Q: The target is protein GrpE from Cyanophyceae: MSQSPRDRIAQRRQLQKQQSQIFLELLPVLDDLDRACNHWQQAQQQQQQQPADSSNWWRRLFPWTTQPTPDHPGELNAVVKSAYDGVSLIRQSLLDILERQAVTPIDTLGYPFDPSQMNAMGREASPEAPPNTVIKEILKGYRWQDRVLREAQVIVAEATDHQSSSS

The starting minibinder is: SDLFKKLLKLFKKFNKAVENFDSEELKKVSKEIDEFFKELEEEIENGEIDEDEEMQDVVKLAKLFKKYLKPVLDVLIKILSQ

Modelled complex:
């Protein structure tokens, strides 16, 4: 039995819809990985900014503990490094898996704002960036092949008009 | 596959247990990780083959989890046991 051309087109569209829904379910996992990477990167930066003269930096990661002891400083440094390295590598491996399926993140930071792929959540003054350039990425957007799965959520550089306030 | 989804869910539980910084949650996640690695080893021994691309992805992610994140749990559990 042969199918009509209309039946074959409709079946293809249904299969593509099912595939896109599977990828959409994975995007929150990538969002969690991005947040985890940022968390451990910030912990690493705090460790570098207050290394020897402050025992409080690591308490900010775990505010309910009251017992920083000298026998933990090296272990806490190793924890932060291992967590950051691990989360970063896991995130990259998942992105590589998705890339084999033609799912890729939308380029945002430093690029011109593109309303077909991005949603501008706000504008901020940035004297070093051209107007309408993406300066912050709030949420990553993703493409599947040549279509947008999810728009990126971004902050763009504000145009510097001659009537803006000066300080 | 079920193993891929289990691994991603386990990562989410890991992040939550670390965020809560709770001894019982950390120990529970550590036990669930050990059970997952045992299940993965059984799937490999049962002839789940090297040419299964999804299984290769699960093994790669699990090795990263074991190498980098499992030691984080072990140290945090040690700290909280003091």
């Amino acid at each position: 039995m042969s199918q009509s051309p209309r039946d074959r087109i409709a079946q293809r569209r249904q299969l593509q819809k099912q595939q896109s829904q599977i990828f959409l379910e994975l995007l929150p996992v990538l969002d969690d990985l991005d947040r985890a990477c940022n968390h451990w990167q910030q912990a690493q930066q705090q460790q570098q900014q207050q290394p020897a003269d402050s025992s409080n930096w690591w308490r900010r990661l775990f505010p309910w503990t009251t017992q920083p002891t000298p026998d933990h400083p090296g272990e806490l440094n190793a924890v932060v490094k291992s967590a950051y390295d691990g989360v970063s590598l896991i995130r990259q491996s998942l992105l590589d898996i998705l890339e084999r399926q033609a799912v890729t993140p939308i380029d945002t930071l430093g690029y011109p704002f593109d309303p077909s792929q991005m949603n501008a959540m706000g504008r901020e003054a940035s004297p070093e960036a051209p107007p309408n350039t993406v300066i912050k990425e709030i949420l990553k957007g993703y493409r599947w092949q040549d279509r947008v799965l999810r728009e990126a959520q971004v902050i763009v550089a504000e145009a510097t008009d001659h009537q803006s306030s000066s300080s | 596959s079920d193993l891929f989804k289990k691994l991603l869910k386990l990562f989410k539980k890991f992040n939550k247990a670390v965020e809560n910084f709770d001894s019982e949650e950390l120990k529970k996640v550590s036990k669930e990780i050990d059970e997952f690695f045992k299940e993965l080893e059984e799937e490999i021994e049962n002839g789940e083959i090297d040419e299964d691309e999804e299984m290769q992805d699960v093994v790669k992610l699990a090795k990263l989890f074991k190498k980098y994140l499992k030691p984080v749990l072990d140290v945090l559990i040690k700290i909280l046991s003091q």

A: Everything said here about structures and binding is computed, not measured.

Q: Classify the predicted effect of the binder substitutions Leu64Ala and Val75Ile on binding as increased, decreased or unchanged.

A: Greatly decreased. Leu64 rests against target Leu89 and Ile90, and Val75 against target Glu75 and Val79, but the variant cannot be placed reliably. Alanine may leave a hydrophobic gap, though either substitution could be responsible.

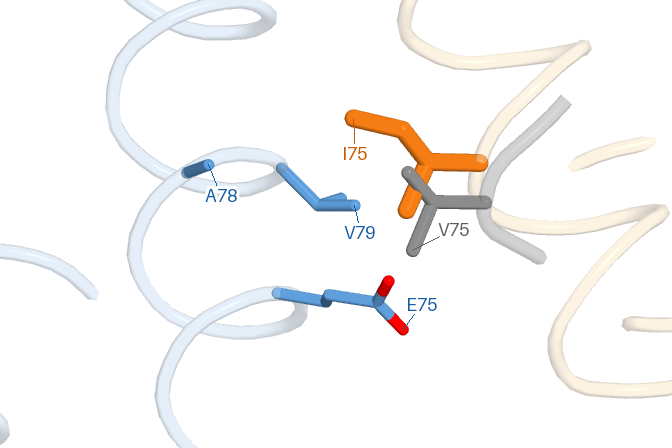
Val75Ile beside target Glu75 and Val79, with the old side chain gray, the new one orange and target residues blue. In every panel, a dashed line is a polar contact in that particular model; some don't hold up in repeat predictions, and the text doesn't count them.

Q: Sort Leu69Val with Val72Thr by prediction: stronger binder, weaker binder or no change.

A: Much weaker binder. Leu69 covers target Gly86 and Ile90, while Val72 meets target Val79, Ser82 and Ala83. No dependable complex emerges with the pair, which shortens one side chain and makes the other more polar.

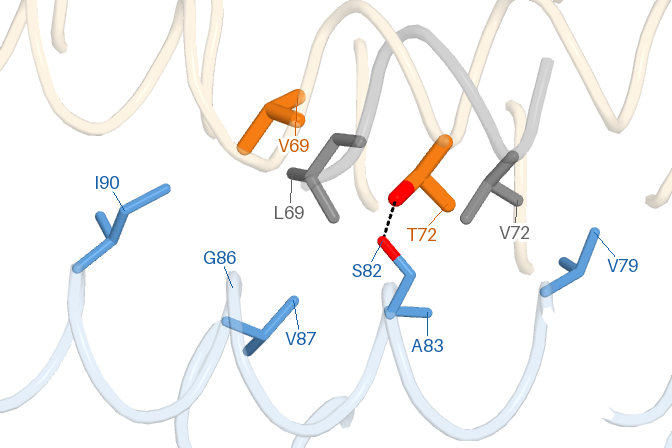
Leu69Val and Val72Thr near target Val79, Ala83, Gly86 and Ile90.

Q: Do Lys60Gln and Leu69Lys strengthen or weaken the modelled complex?

A: They weaken it greatly, leaving the binder's placement uncertain. Lys60 only grazes target Ser93, so the likelier cause is putting a charge where Leu69 meets a nonpolar target patch.

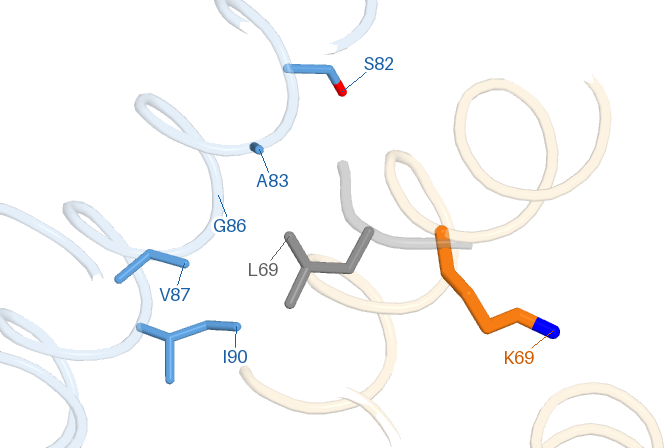
Leu69Lys, overlaid on the earlier design's pose, near target Gly86 and Ile90.

Q: Is the design with Asp57Glu and Ile79Thr predicted to bind more strongly?

A: No, more weakly, and its position is unresolved. Asp57 touches target Ile97 and forms a salt bridge with target Arg100; Ile79 contacts target Leu76. Either glutamate's extra length or threonine's polarity might disturb those fits.

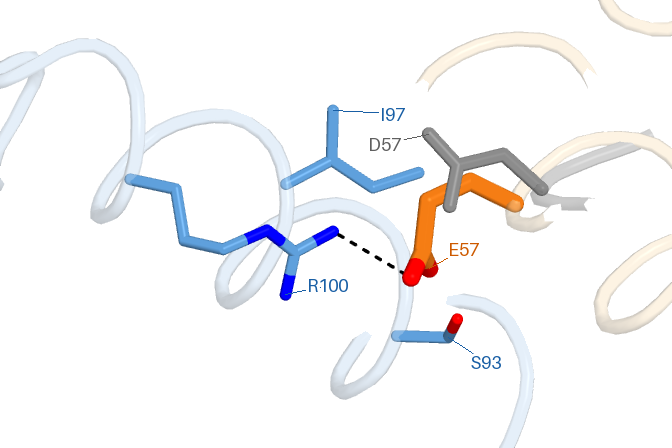
Asp57Glu near target Ile97 and Arg100.

Q: How would you classify the predicted effect of Phe65Asn on binding?

A: Greatly decreased, with no trustworthy arrangement of the complex. Phe65 only brushes target Ile90, so contacts explain little. Asparagine is a poor helix former and may unsettle the binder's third helix.

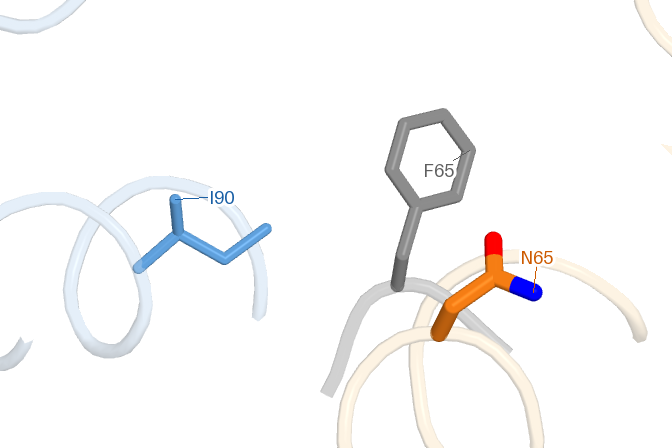
Phe65Asn, overlaid on the earlier design's pose, beside target Ile90.

Q: Which predicted bin takes Lys12Met with Phe14Tyr: stronger, weaker or no change?

A: Stronger, and this design becomes the incumbent. In the first helix, Lys12 hardly reaches target Asp32, whereas Met12 lies against target Pro28 and Val29, a plausible match for its nonpolar chain. Binder Asn15 also gains a hydrogen bond to target Asp32. Neither residue at position 14 holds a steady target contact, but the substitutions' contributions cannot be separated.

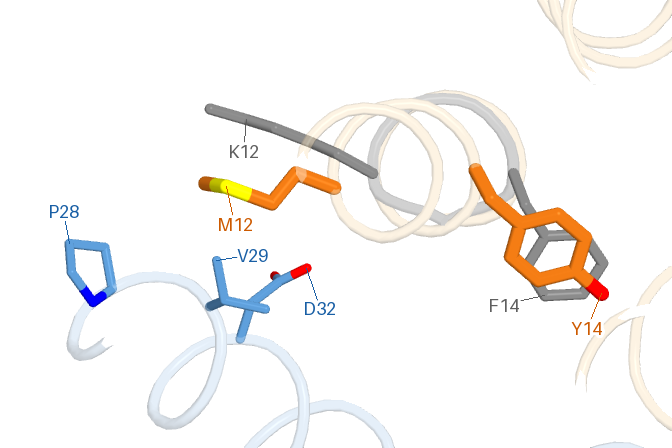
Lys12Met and Phe14Tyr, with target Pro28, Val29 and Asp32.

Q: Do Leu8Gly and Glu53Gly strengthen or weaken the predicted complex?

A: They weaken it greatly. Leu8 nestles among target Leu26, Val29 and Leu94, while Gly8 scarcely reaches that valine. Gly53 loses the salt bridge to target Arg100. Both losses probably matter, and glycine tends to loosen helices.

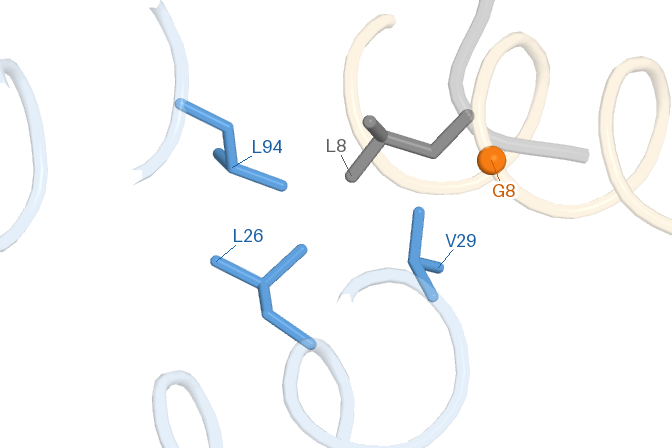
Leu8Gly near target Leu26, Val29 and Leu94.

Q: Is the design with Phe11Leu and Leu69Ala expected to bind more strongly?

A: No, far more weakly. Leu11 keeps phenylalanine's contact with target Ile90 and adds target Leu33. Ala69, however, gives up leucine's hold on target Ala83, Gly86, Val87 and Ile90, making it the likelier cause.

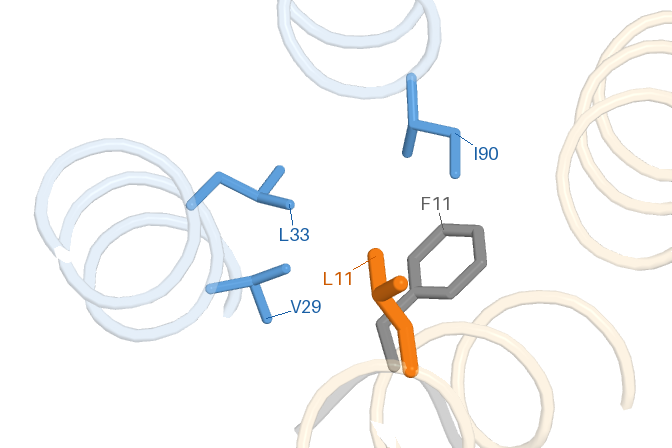
Phe11Leu near target Leu33 and Ile90.

Q: Classify predicted binding with Val72Thr alone: increased, decreased or unchanged.

A: Increased, giving a new incumbent. Threonine resembles valine in shape and retains target Val79, Ser82 and Ala83, while binder Leu76 gains contact with target Val79. The hydroxyl may suit this partly polar spot, though no new hydrogen bond appears. This points to Leu69Val as the problem in the earlier pair, albeit in a different background.

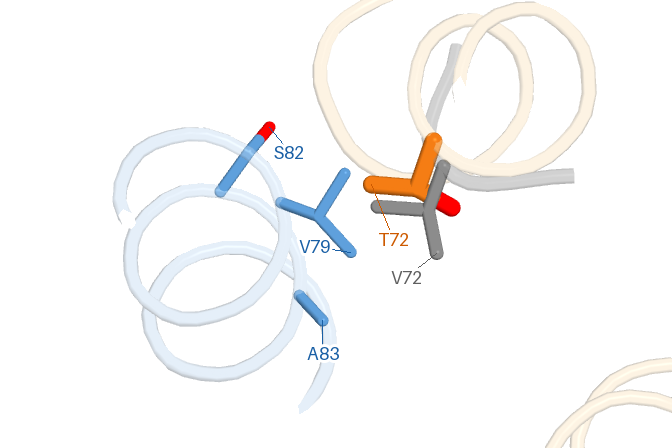
Val72Thr against target Val79, Ser82 and Ala83.

Q: Sort Lys5Met with Val18Thr as a predicted stronger binder, weaker binder or no change.

A: Stronger binder, and both are carried forward in the incumbent. Position 5 trades a salt bridge with target Glu25 for nonpolar contact with target Leu26. Thr18 stays against target Trp40, as valine does, and binder Asn15 gains target Ala36. Added hydrophobic burial may help, but neither substitution is isolated.

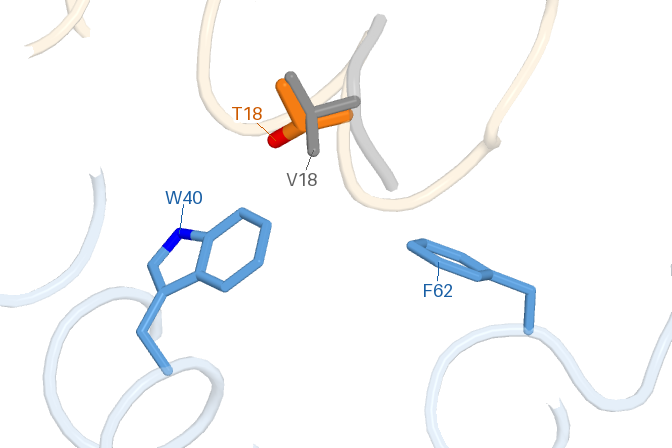
Val18Thr near target Trp40 and Phe62.

Q: Does Val75Leu strengthen or weaken the modelled complex?

A: It weakens it. Leucine keeps target Val79 but loses target Glu75, and binder Thr72 and Thr18 slip off target Ser82 and Trp40, respectively. The compact valine seems to seat the binder better.

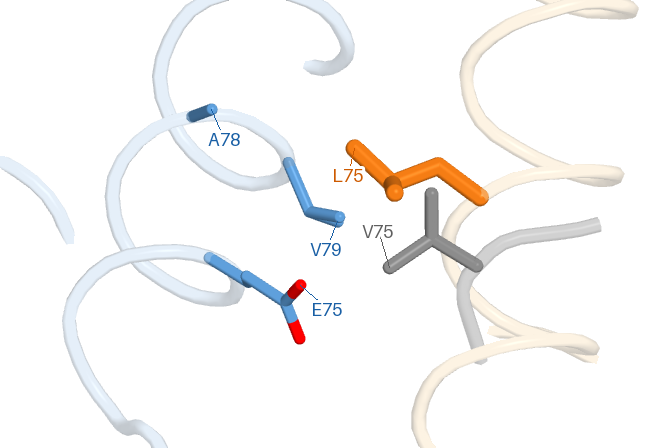
Val75Leu beside target Glu75 and Val79.

Q: Is the Phe21Asn design predicted to bind more strongly?

A: No, it appears comparable, so the incumbent stays. Phe21, in a binder loop, touches target Phe62, Thr65 and Gln67, and asparagine keeps none of them. That target loop apparently contributes little through this position.

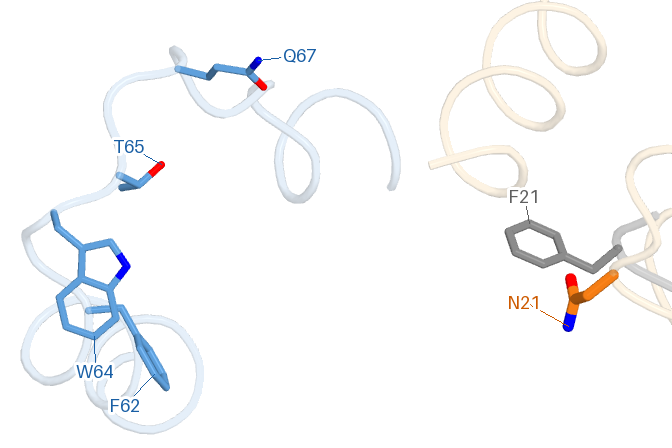
Phe21Asn near target Phe62, Thr65 and Gln67.

Q: Do Asp2Lys and Glu19Ile leave predicted binding increased, decreased or unchanged?

A: Decreased. Position 2 has no lasting target contact either way. Glu19 skims target Phe62 and Trp64, whereas Ile19 presses against target His39 and Trp64. Meanwhile binder Asn15 and Thr18 lose packing with target Asp32 and Trp40, so the new contacts may come at their neighbors' expense.

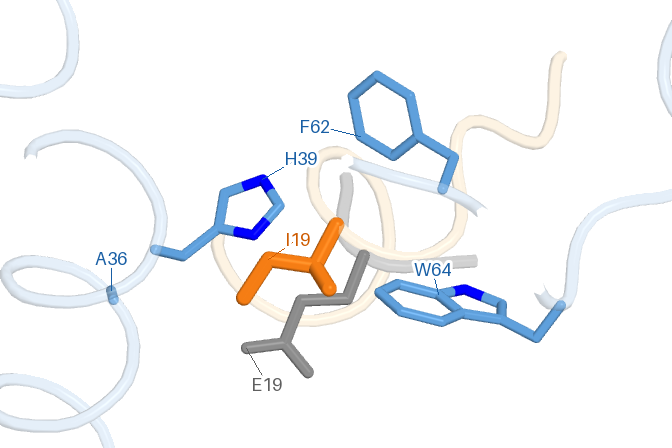
Glu19Ile near target His39, Phe62 and Trp64.

Q: Which predicted bin fits Leu76Met: stronger, weaker or no change?

A: No change, and it is not kept. Methionine preserves leucine's contact with target Val79 and also reaches target Trp40. Either nonpolar chain seems adequate.

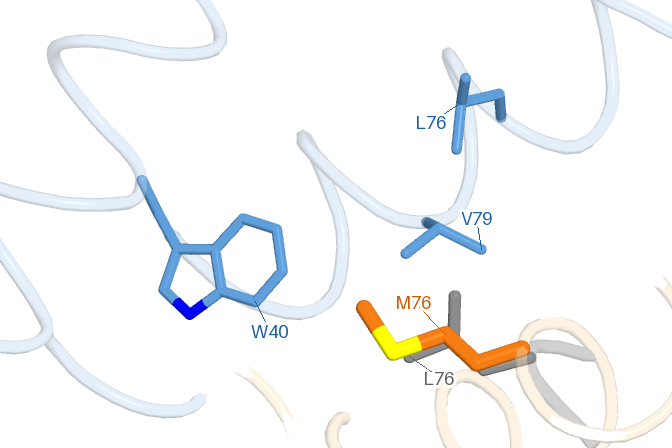
Leu76Met near target Trp40 and Val79.

Q: Does Asn15Lys strengthen or weaken the computed complex?

A: It weakens it greatly. Asn15 hydrogen bonds to target Asp32 and touches target Ala36. Lysine forms a salt bridge with that aspartate and a backbone hydrogen bond with target Trp64, but the binder shifts, and its Leu8 and Met12 leave target Val29. The long side chain probably cannot fit the original arrangement.

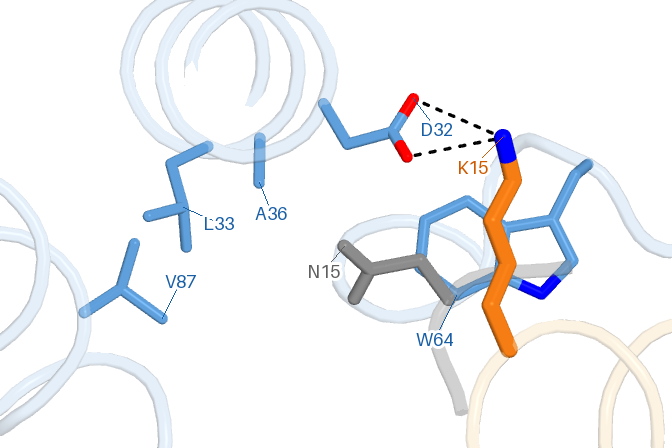
Asn15Lys near target Asp32, Ala36 and Trp64.

Q: Is the design with Tyr14Phe and Leu69Ile expected to bind more strongly?

A: No, more weakly. Phe14 loses tyrosine's faint contact with target Ala83. Of leucine's partners, Ile69 retains only target Ile90, suggesting that branching next to the backbone fits poorly here, although the reversal at position 14 may contribute.

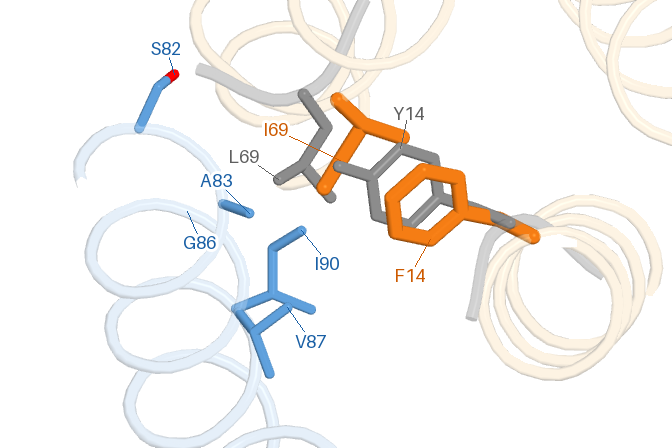
Leu69Ile and Tyr14Phe, with target Ala83, Gly86, Val87 and Ile90.

Q: Classify the predicted effect of Phe65Gln on binding.

A: Essentially unchanged, so the incumbent remains. Both residues only brush target Ile90, though binder Leu69 loses target Ala83 and Val87. The ring therefore seems dispensable. Glutamine favors helices more than asparagine does, which may explain their different outcomes, but the backgrounds also differ.

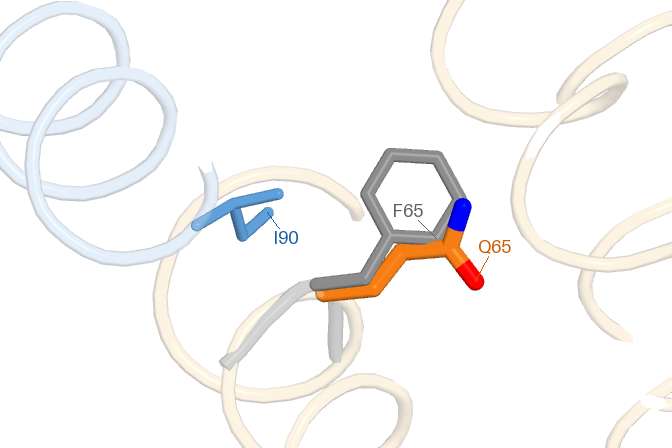
Phe65Gln beside target Ile90.

Q: Which design is best overall?

A: The one carrying Lys5Met, Lys12Met, Phe14Tyr, Val18Thr and Val72Thr, with a confidently modelled interface and far better predicted binding than the start: SDLFMKLLKLFMKYNKATENFDSEELKKVSKEIDEFFKELEEEIENGEIDEDEEMQDVVKLAKLFKKYLKPTLDVLIKILSQ

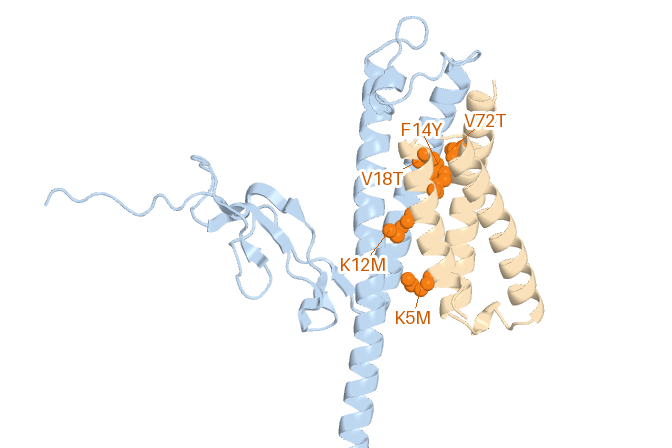
The whole final complex, with the target pale blue, the binder pale orange and side chains that differ from the start as orange spheres.

Q: What does this target want from a binder?

A: The predictions favor two helices covering its hydrophobic surfaces. On the binder's first helix, Met5, Leu8 and Met12 supply nonpolar chains around target Leu26 and Val29, while the short, polar Asn15 hydrogen bonds to target Asp32. On its third helix, Leu64 and Leu69 meet target Ile90, with Tyr68 lying over target Gly86. Every design replacing Leu69 fares worse, though always alongside another substitution. Compact binder residues, Thr72 and Val75, suit the area around target Val79, and the acidic Glu53 and Asp57 pair with target Arg100.

Binder positions 21 and 76 tolerate the replacements tried, and 65 accepts glutamine. The predictions argue against asparagine at 65, lysine at 15, leucine at 75 and stripping interface side chains down to glycine or alanine. An added contact or salt bridge is not favored when the surrounding packing comes apart.